The target was a DUF5104 domain-containing protein from Flavobacterium.

Target sequence (possibly a single domain): MKILKTLFILAFLTFLSCKKEDKSFETPEKVAAHTFEVLKNIDKKTNEEFLQEVMTYQELKDLANNPNAKLGEIVKSKFESVSQKAFTDTSIRDFNDIKETGKTYNIDWSSITFSEFKHLVIEFDNMKGLRVETYFKNKDGQIYFVKSQSFYDGKGYRIVKLAEIVPKR

Starting nanobody (VHH), numbered sequentially along the chain: EVQLVESGGGVVQPGRSLRLSCAASGFTSRGSTMSWVRQAPGKGLEWIGDIQYRDDTNYNPSLKSLVTISRDDSTNTLYLQMNSLRAEDTAIYYCAKDSMGFLFGESLWGKGTLVTVSS

The two are predicted to dock like this:
Amino acid sequence: MKILKTLFILAFLTFLSCKKEDKSFETPEKVAAHTFEVLKNIDKKTNEEFLQEVMTYQELKDLANNPNAKLGEIVKSKFESVSQKAFTDTSIRDFNDIKETGKTYNIDWSSITFSEFKHLVIEFDNMKGLRVETYFKNKDGQIYFVKSQSFYDGKGYRIVKLAEIVPKR
Amino acid sequence: EVQLVESGGGVVQPGRSLRLSCAASGFTSRGSTMSWVRQAPGKGLEWIGDIQYRDDTNYNPSLKSLVTISRDDSTNTLYLQMNSLRAEDTAIYYCAKDSMGFLFGESLWGKGTLVTVSS
């Protein structure tokens, strides 16, 4: 009985560790690939599931307070100004706006295919960031892209904003 | 030409209020997050606050009770209202366009307007 409880606890801890997906990506290509998978599965996601695809309020605060990040005062002040409610509400609004735009353009999310990506690495006030445009083709042949922005968190680019579906012209 | 032009700076007495303007041209300012930043003599840049496309505002916590940011779409102009000015508010004040809302990488800056708070 004691051995079974110990094995169950160890398996549970190992299972929790294995379930934690690292969503900080080393390269712009990996950010774009992940973004495409989020879009392809967007109709299967609740607000709560989408909030796990982007930087959380706690992650933002942890980055702002990380002495190894050596963030400048402008970036730290901006992070400190953001309330949990405003940050979370903006992320949920962005998610729902993507879905509503998809309805407007008749995007069949489960059928989209990856097209290309474009990126820009930026650095401002010791914050390293990444802007990515992820291009995908709808079932009808029309190409769209989504805009994302990521912060470097010490091990990779963590998507902080995913918003705005734009048709390729 | 895409441009930001600040105005309204000058010499003011302590305790007074001042409103700065930032006229945007070449783009519609509501489409971007717009920020105010200042630099006091011998100091680094200090972010004051921003305004987003739905008029949500964020402020530097140390300045929040003293400043208000607003905009006028009909003139494409951003405003900074500053109250109860102190000598430490002496600075060059800049407006800036932020291309991705809350994220940083200010893509366009004005030339600044000098505010001197002095007896």
């Amino acid at each position: 009985m004691k051995i079974l409880k110990t094995l169950f606890i160890l398996a549970f801890l190992t299972f929790l560790s294995c379930k934690k997906e690292d969503k900080s990506f080393e390269t712009p290509e990996k950010v774009a690939a992940h973004t495409f998978e989020v879009l392809k599965n967007i109709d299967k996601k609740t607000n709560e599931e989408f909030l796990q695809e982007v930087m959380t309020y706690q992650e933002l605060k942890d980055l702002a307070n990380n002495p190894n990040a050596k963030l400048g005062e402008i970036v730290k002040s901006k992070f400190e100004s953001v309330s949990q409610k405003a940050f979370t509400d903006t992320s949920i609004r962005d998610f729902n706006d993507i879905k509503e735009t998809g309805k407007t353009y008749n995007i069949d999310w489960s059928s989209i295919t990856f097209s290309e990506f474009k990126h820009l690495v930026i650095e401002f006030d010791n914050m390293k960031g990444l802007r990515v445009e992820t291009y995908f083709k709808n079932k009808d042949g029309q190409i769209y892209f989504v805009k994302s922005q990521s912060f470097y968190d010490g091990k990779g680019y963590r998507i902080v904003k995913l918003a705005e579906i734009v048709p390729k012209r | 030409e895409v441009q930001l032009v600040e105005s309204g700076g000058g010499v003011v007495q302590p305790g007074r209020s001042l409103r700065l303007s930032c006229a945007a041209s070449g783009f519609t300012s509501r489409g971007s997050t717009m920020s105010w930043v200042r630099q006091a003599p011998g100091k680094g840049l200090e972010w004051i606050g921003d305004i987003q496309y739905r008029d949500d505002t964020n402020y530097n916590p140390s300045l929040k009770s003293l400043v208000t940011i607003s905009r006028d779409d009909s003139t494409n102009t951003l405003y900074l209202q500053m109250n109860s000015l102190r000598a430490e508010d002496t600075a060059i004040y800049y407006c800036a366009k932020d291309s991705m809302g809350f994220l940083f990488g200010e893509s366009l800056w004005g030339k600044g307007t000098l505010v001197t708070v002095s007896s």

All structures and outcomes described here are computational predictions, and none was checked by experiment.

## Trial 1: F102H

The CDR3 edit F102H was disfavored by the calculation relative to the starting design, which served as the first baseline. Binder Phe102 had rested against target Val82 and Phe87, whereas the histidine variant could not be placed reliably. A smaller, more polar ring probably suited this hydrophobic patch less well.

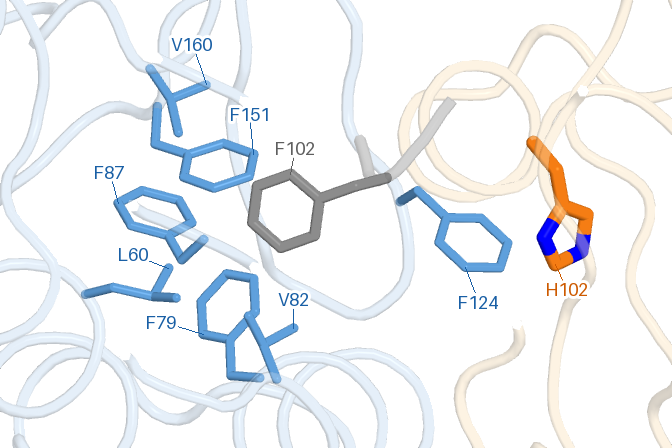
F102H laid onto the earlier design's pose, with the old side chain in gray, the new one in orange and target residues, including Val82 and Phe87, in blue. These views use one predicted model apiece and draw its polar contacts as dashes; the discussion ignores those that don't recur across predictions.

## Trial 2: L103P and F104V

Together, L103P and F104V in CDR3 were predicted to destabilize the complex and were discarded. Binder Leu103 had contacted target Gln149, Phe151 and Val160, and binder Phe104 had met target Phe124. No dependable binding geometry emerged for the variant. Proline restricts the backbone and valine offers less surface than phenylalanine, so either edit could have been responsible.

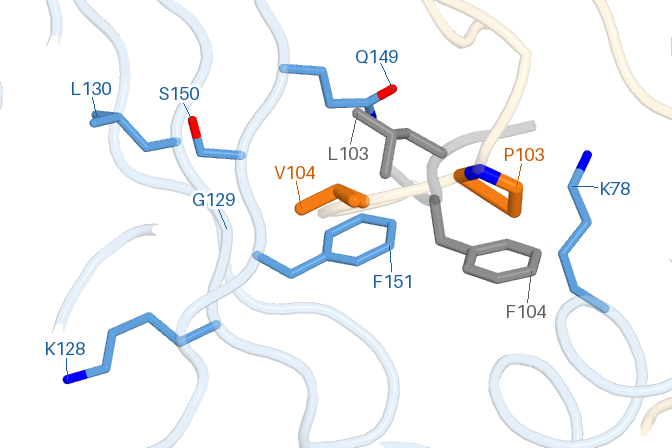
L103P and F104V, with target residues including Lys78, Gln149 and Phe151.

## Trial 3: F104R

F104R was expected to hurt, and the baseline stood. It replaced the binder ring that lay against target Phe124 with a flexible, positively charged side chain, and the binding mode became uncertain. A charge may have been poorly accommodated against this aromatic surface.

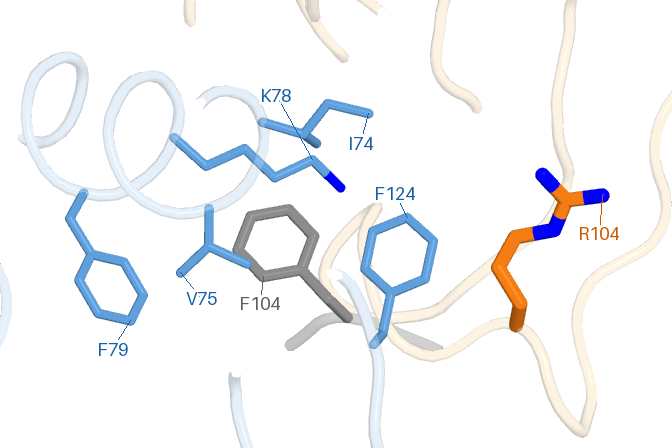
F104R laid onto the earlier design's pose, with target residues including Lys78, Phe79 and Phe124.

## Trial 4: F102I

The calculation disfavored F102I, which was not kept. Isoleucine preserved the hydrophobic character of the binder residue facing target Val82 and Phe87, yet the variant had no well-defined position on the target. Taken with F102H, this suggested that the site needed the size and flat, nonpolar face of phenylalanine.

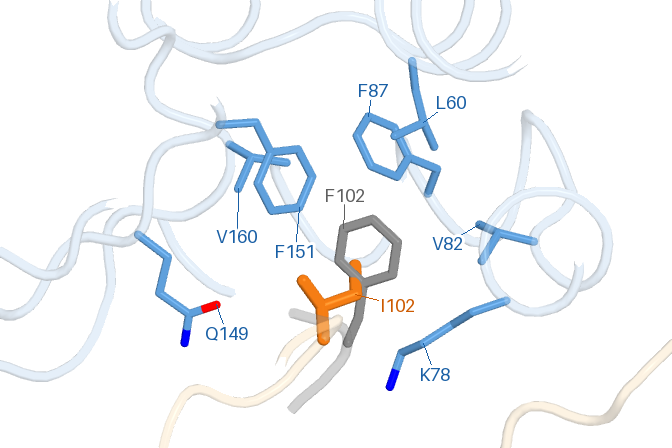
F102I, with target residues including Val82, Phe87 and Phe151.

## Trial 5: E106L

E106L, in CDR3, was predicted to be beneficial and entered the baseline. Binder Glu106 had formed a salt bridge with target Lys78 and leaned on target Phe124; leucine kept only the latter contact. A nonpolar side chain was plausibly the better neighbor for that ring, and the salt bridge may have been dispensable because binder Asp98 also paired with the lysine.

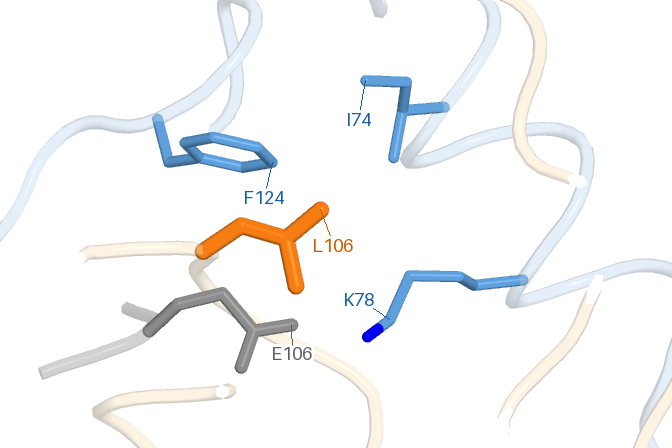
E106L, with target Ile74, Lys78 and Phe124.

## Trial 6: F104Y

F104Y was predicted to be neutral and was not adopted. In the updated baseline, binder Phe104 lay against target Ile122, Gly129 and Phe151. Tyrosine retained the contacts with Gly129 and Phe151 and exchanged Ile122 for target Met127. The added hydroxyl appeared tolerable in this setting, with the ring doing much the same job.

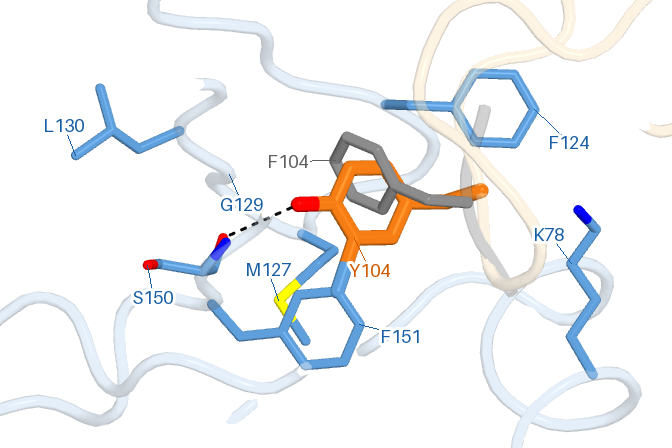
F104Y, with target residues including Met127, Gly129 and Phe151.

## Trial 7: L103Q

The calculation neither favored nor disfavored L103Q, so leucine stayed. Binder Leu103 had made hydrophobic contact with target Leu60, Phe79 and Phe151, whereas Gln103 made a backbone hydrogen bond with target Lys78. Binder Phe102 also picked up contact with target Phe151, and these gains may have offset the lost packing.

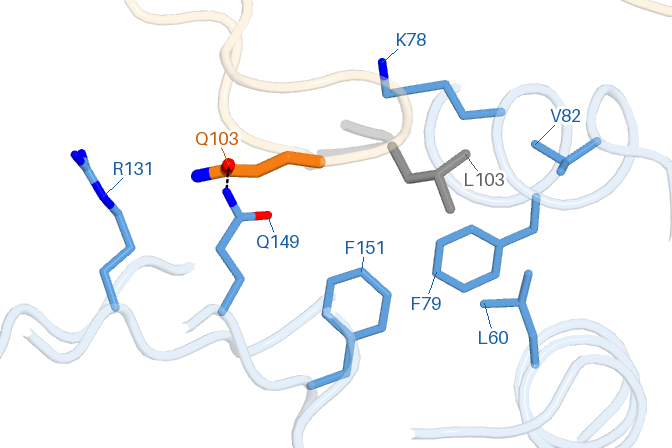
L103Q, with target residues including Leu60, Lys78, Phe79 and Phe151.

## Trial 8: D98I

The CDR3 edit D98I was predicted to be deleterious and was rejected. It removed the salt bridge between binder Asp98 and target Lys78, and the variant could not be positioned with confidence. With binder Glu106 already replaced, the lysine may have been unable to spare another acidic partner.

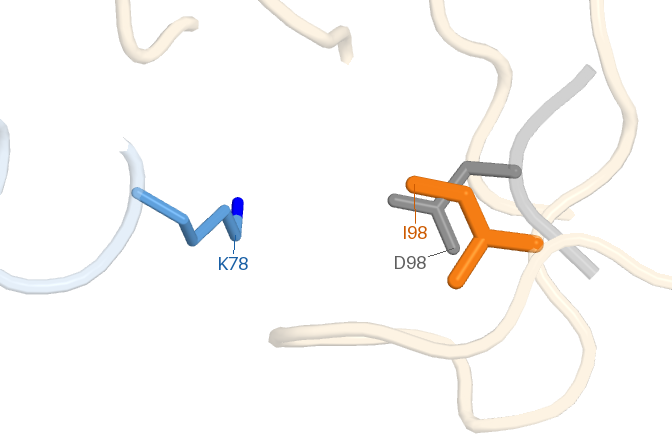
D98I, with target Lys78.

## Trial 9: N58Y and S107D

N58Y in CDR2 and S107D in CDR3 were together strongly favored by the calculation, and both joined E106L in the baseline. Binder Asn58 had only grazed target Ser81, whereas the larger Tyr58 packed against target Val82. Binder residue 107 made no persistent target contact as either serine or aspartate. Elsewhere, binder Phe102 gained contact with target Lys161, and binder Leu103 lost contact with target Phe151. The tyrosine's new packing offered the most visible explanation, but neither edit was tried alone, so the gain could be assigned only to the pair.

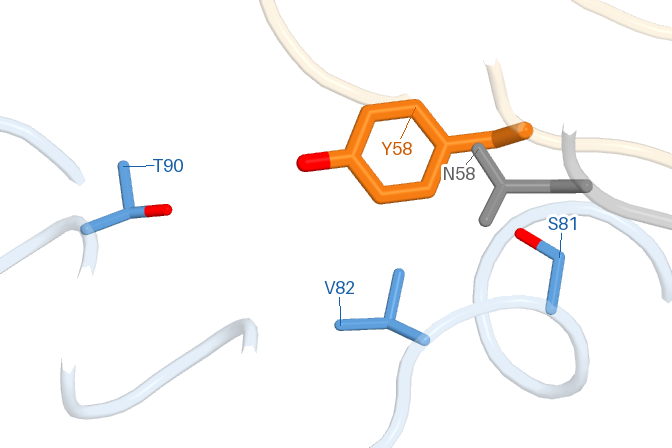
N58Y, with target Ser81, Val82 and Thr90.

## Trial 10: G105F

G105F, in CDR3, was predicted to destabilize the complex and was dropped. Binder Gly105 had scarcely reached target Phe124, while phenylalanine spread across target Ile122, Phe124, Met127, Lys128 and Gly129. However, binder Leu103 lost its packing with target Lys78 and Phe79, and binder Phe104 parted from target Ile122. The new ring seemed to gain its contacts by displacing its neighbors.

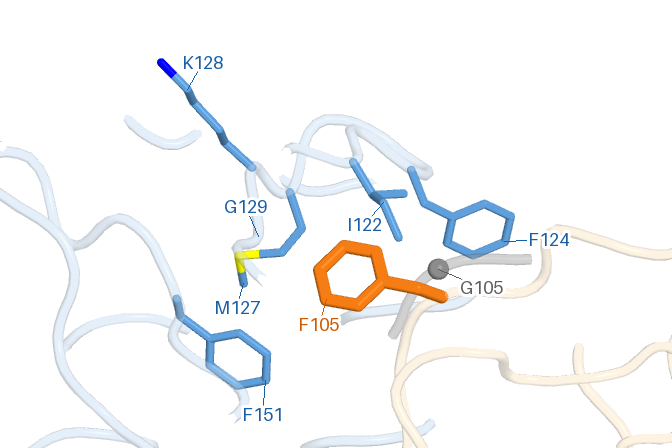
G105F, with target residues including Ile122, Phe124 and Met127.

## Trial 11: D50Y

The CDR2 edit D50Y was expected to hurt severely, leaving the baseline unchanged. Binder Asp50 had formed a salt bridge with target Lys78, and no reliable arrangement was found for the tyrosine variant. As with D98I, removing a negative charge beside this lysine was a likely cause, although the bulk of the ring may also have mattered.

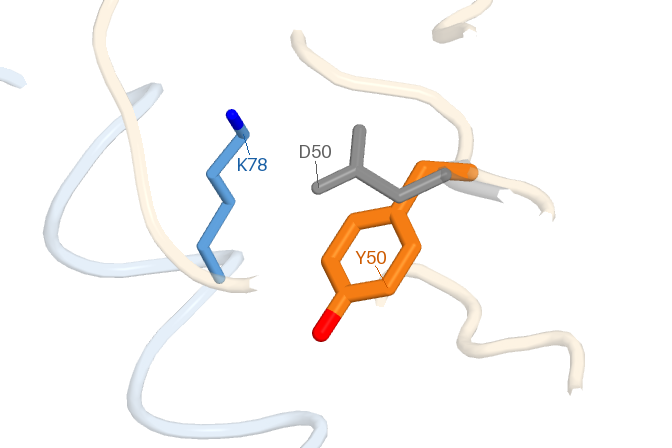
D50Y, with target Lys78.

## Trial 12: G105M

G105M was disfavored by the calculation and was not retained. Methionine extended the binder glycine's marginal contact with target Phe124 into packing against both Ile122 and Phe124. Meanwhile, binder Met100, Leu103 and Phe104 lost contact with target Gln149, Phe79 and Ile122, respectively. The resemblance to G105F suggested that a large side chain here disturbed the loop even when flexible.

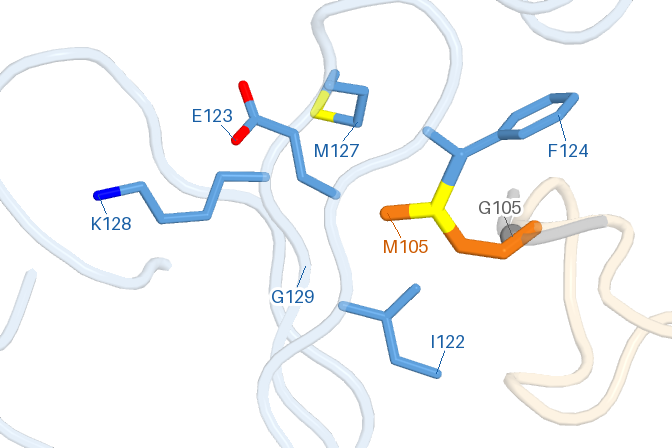
G105M, with target residues including Ile122, Glu123 and Phe124.

## Trial 13: Y59H

Y59H, in CDR2, was expected to make little difference and was not carried forward. Both tyrosine and histidine merely brushed target Ser81, consistent with a peripheral position. A salt bridge between binder Arg54 and target Asp94 disappeared without an evident net cost.

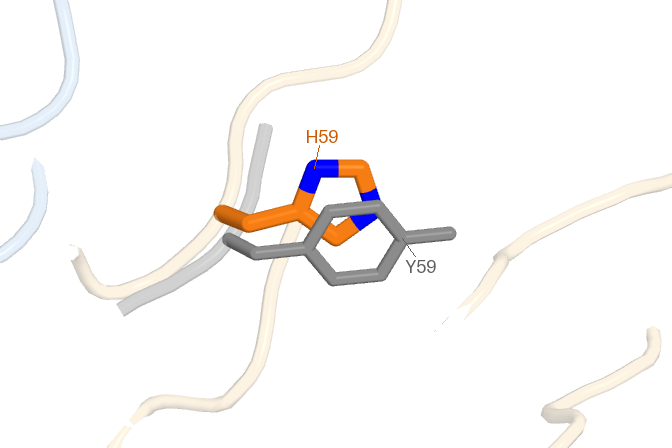
Y59H, with no target residue near enough to be drawn.

## Trial 14: M100F and G105F

Combining M100F and G105F in CDR3 was predicted to be deleterious, and neither was kept. Binder Met100 had lain along target Ile122, Gly129, Leu130, Arg131 and Gln149, with a backbone hydrogen bond to Gln149; Phe100 retained only packing against Gln149. Binder Phe105 engaged target Ile122 and Phe124, where glycine had made minimal contact. Binder Ser99 lost a backbone hydrogen bond with target Arg131, and binder Arg54 lost its salt bridge with target Asp94. The added rings may have crowded the loop, but since G105F was already disfavored alone, the role of M100F was unclear.

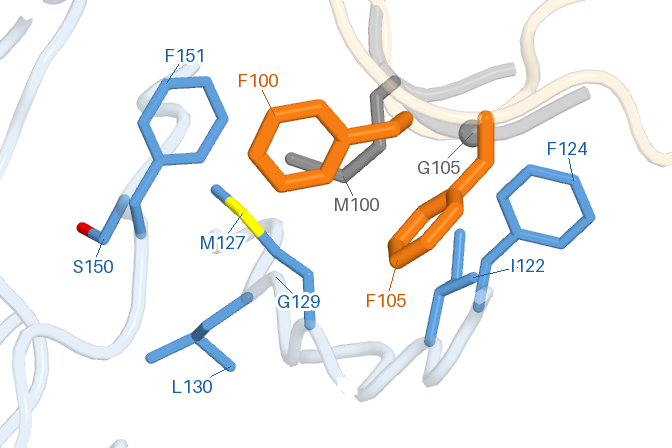
M100F and G105F, with target residues including Ile122, Phe124, Gly129 and Leu130.

## Trial 15: G101D

The CDR3 edit G101D was predicted to stabilize the complex and was added to the baseline. Binder Gly101 had only skimmed target Gln149, whereas aspartate formed a salt bridge with target Arg131. Target Lys78 also gained a hydrogen bond from binder Ser35 and packing from binder Asp50. On the other hand, binder Lys97 came near the like-charged Arg131, binder Ser99 lost its backbone hydrogen bond with that arginine, and binder Leu106 left target Phe124. The new charge pair and the closer engagement of Lys78 presumably outweighed these costs.

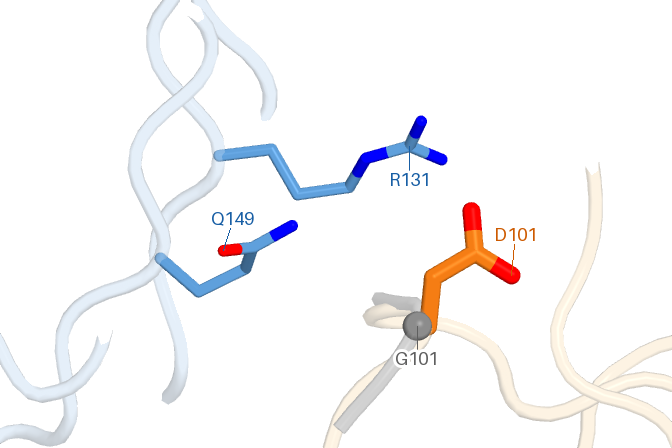
G101D, with target Arg131 and Gln149.

## Trial 16: F102G and G105F

The calculation strongly disfavored F102G combined with G105F, and the baseline held. Binder Phe102 had contacted target Phe87, Gln149, Val160 and Lys161; glycine offered only a backbone hydrogen bond with target Lys78. Binder Phe105 replaced glancing contacts with broad packing that included target Ile122, Phe124, Met127 and Phe151. Binder Leu103 gained target Phe151 and Val160, while target Lys78 lost the hydrogen bond from binder Ser35 and the packing from binder Asp50. A ring at position 105 apparently could not substitute for one at 102, although the share of each edit was not resolved.

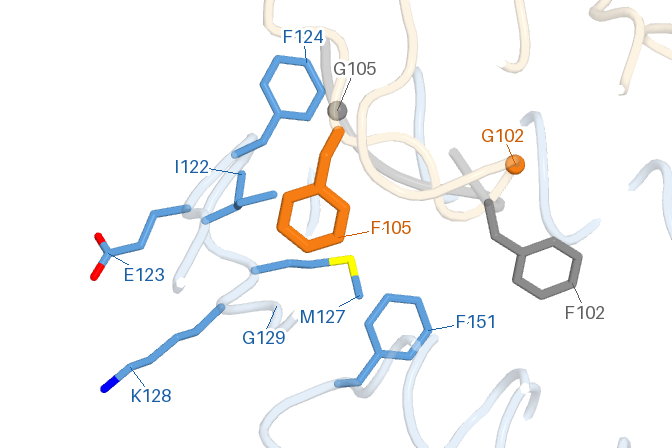
F102G and G105F, with target residues including Ile122, Phe124, Met127 and Phe151.

## Trial 17: M100F

On its own, M100F was expected to hurt and was set aside. Phenylalanine kept the binder methionine's packing with target Ile122, Gly129, Leu130, Gln149 and Phe151, but lost contact with target Arg131 and the backbone hydrogen bond to Gln149. Other contacts shifted both ways: binder Leu106 regained target Phe124, for example, while binder Ser35 lost target Lys78 and binder Tyr53 lost target Glu164. Flexible methionine probably followed the surface of the target's strands better than a rigid ring did.

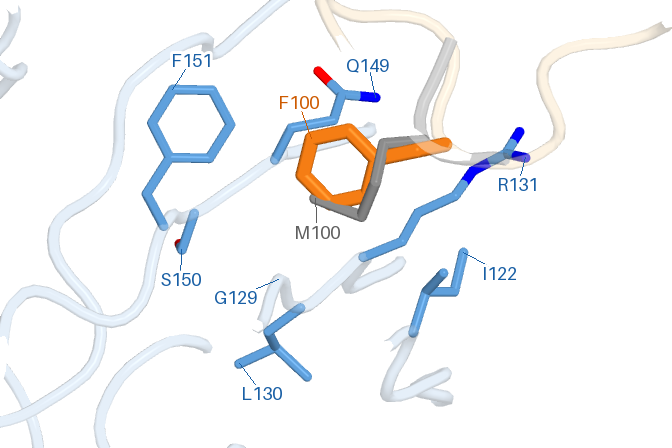
M100F, with target residues including Ile122, Arg131, Gln149 and Phe151.

## Trial 18: F104Y

F104Y, repeated on the current baseline, was predicted to be highly deleterious and was rejected. Like binder Phe104, tyrosine contacted target Ile122, Phe124, Met127, Lys128, Gly129 and Phe151. It added a hydrogen bond to the backbone of target Gly129 but lost the backbone hydrogen bond with target Lys78. Among other shifts, that lysine lost its hydrogen bond from binder Ser35 and packing from binder Asp50, and binder Asp101 approached the like-charged target Glu164. Because the same edit was neutral in trial 6, the cost seemed to depend on context: here, satisfying the hydroxyl may have pulled the loop out of position.

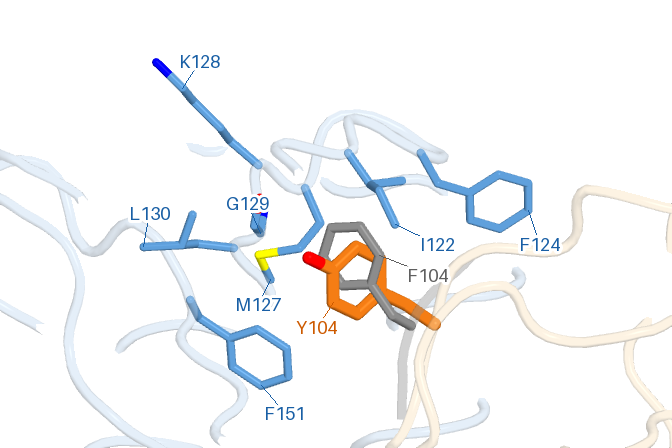
F104Y, with target residues including Ile122, Phe124, Gly129 and Phe151.

## Final design and target preferences

The best design overall carried N58Y, G101D, E106L and S107D. The calculation strongly favored it over the starting nanobody, and its interface was predicted with moderate confidence.

Final sequence: EVQLVESGGGVVQPGRSLRLSCAASGFTSRGSTMSWVRQAPGKGLEWIGDIQYRDDTYYNPSLKSLVTISRDDSTNTLYLQMNSLRAEDTAIYYCAKDSMDFLFGLDLWGKGTLVTVSS

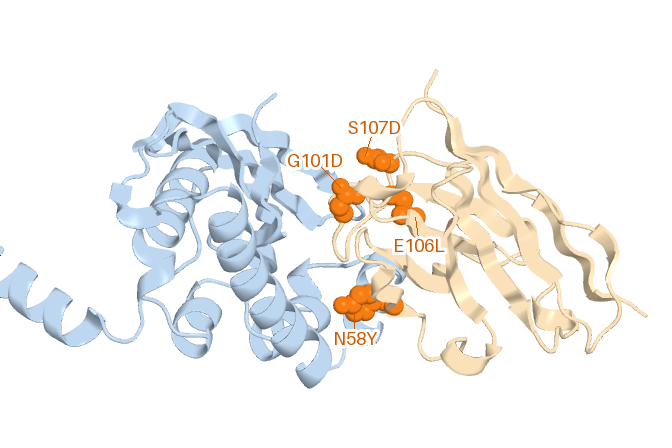
The whole final complex, with the target in pale blue, the binder in pale orange and the side chains that differ from the start as orange spheres.

The predictions favored a largely hydrophobic CDR3 lying between the target's helices and strands. They preferred flexible methionine at binder position 100, against target Ile122 and Gln149, and phenylalanine at both 102, against target Phe87 and Val160, and 104, against target Phe124 and Phe151. Binder position 103 accepted leucine or glutamine, while position 106 favored leucine over glutamate.

Around this core, the predictions favored acidic partners for the target's basic residues: binder Asp50 and Asp98 for target Lys78, and binder Asp101 for target Arg131. Binder Tyr58, against target Val82, and binder Asp107 were supported only as a pair.

The edits to avoid, by these calculations, were replacing binder Asp50 or Asp98 with bulky uncharged residues, substituting Phe102 or Phe104, placing a ring at position 100, and putting a large side chain in place of Gly105. Extra contacts at one position were not expected to help when they came at the expense of the neighboring residues.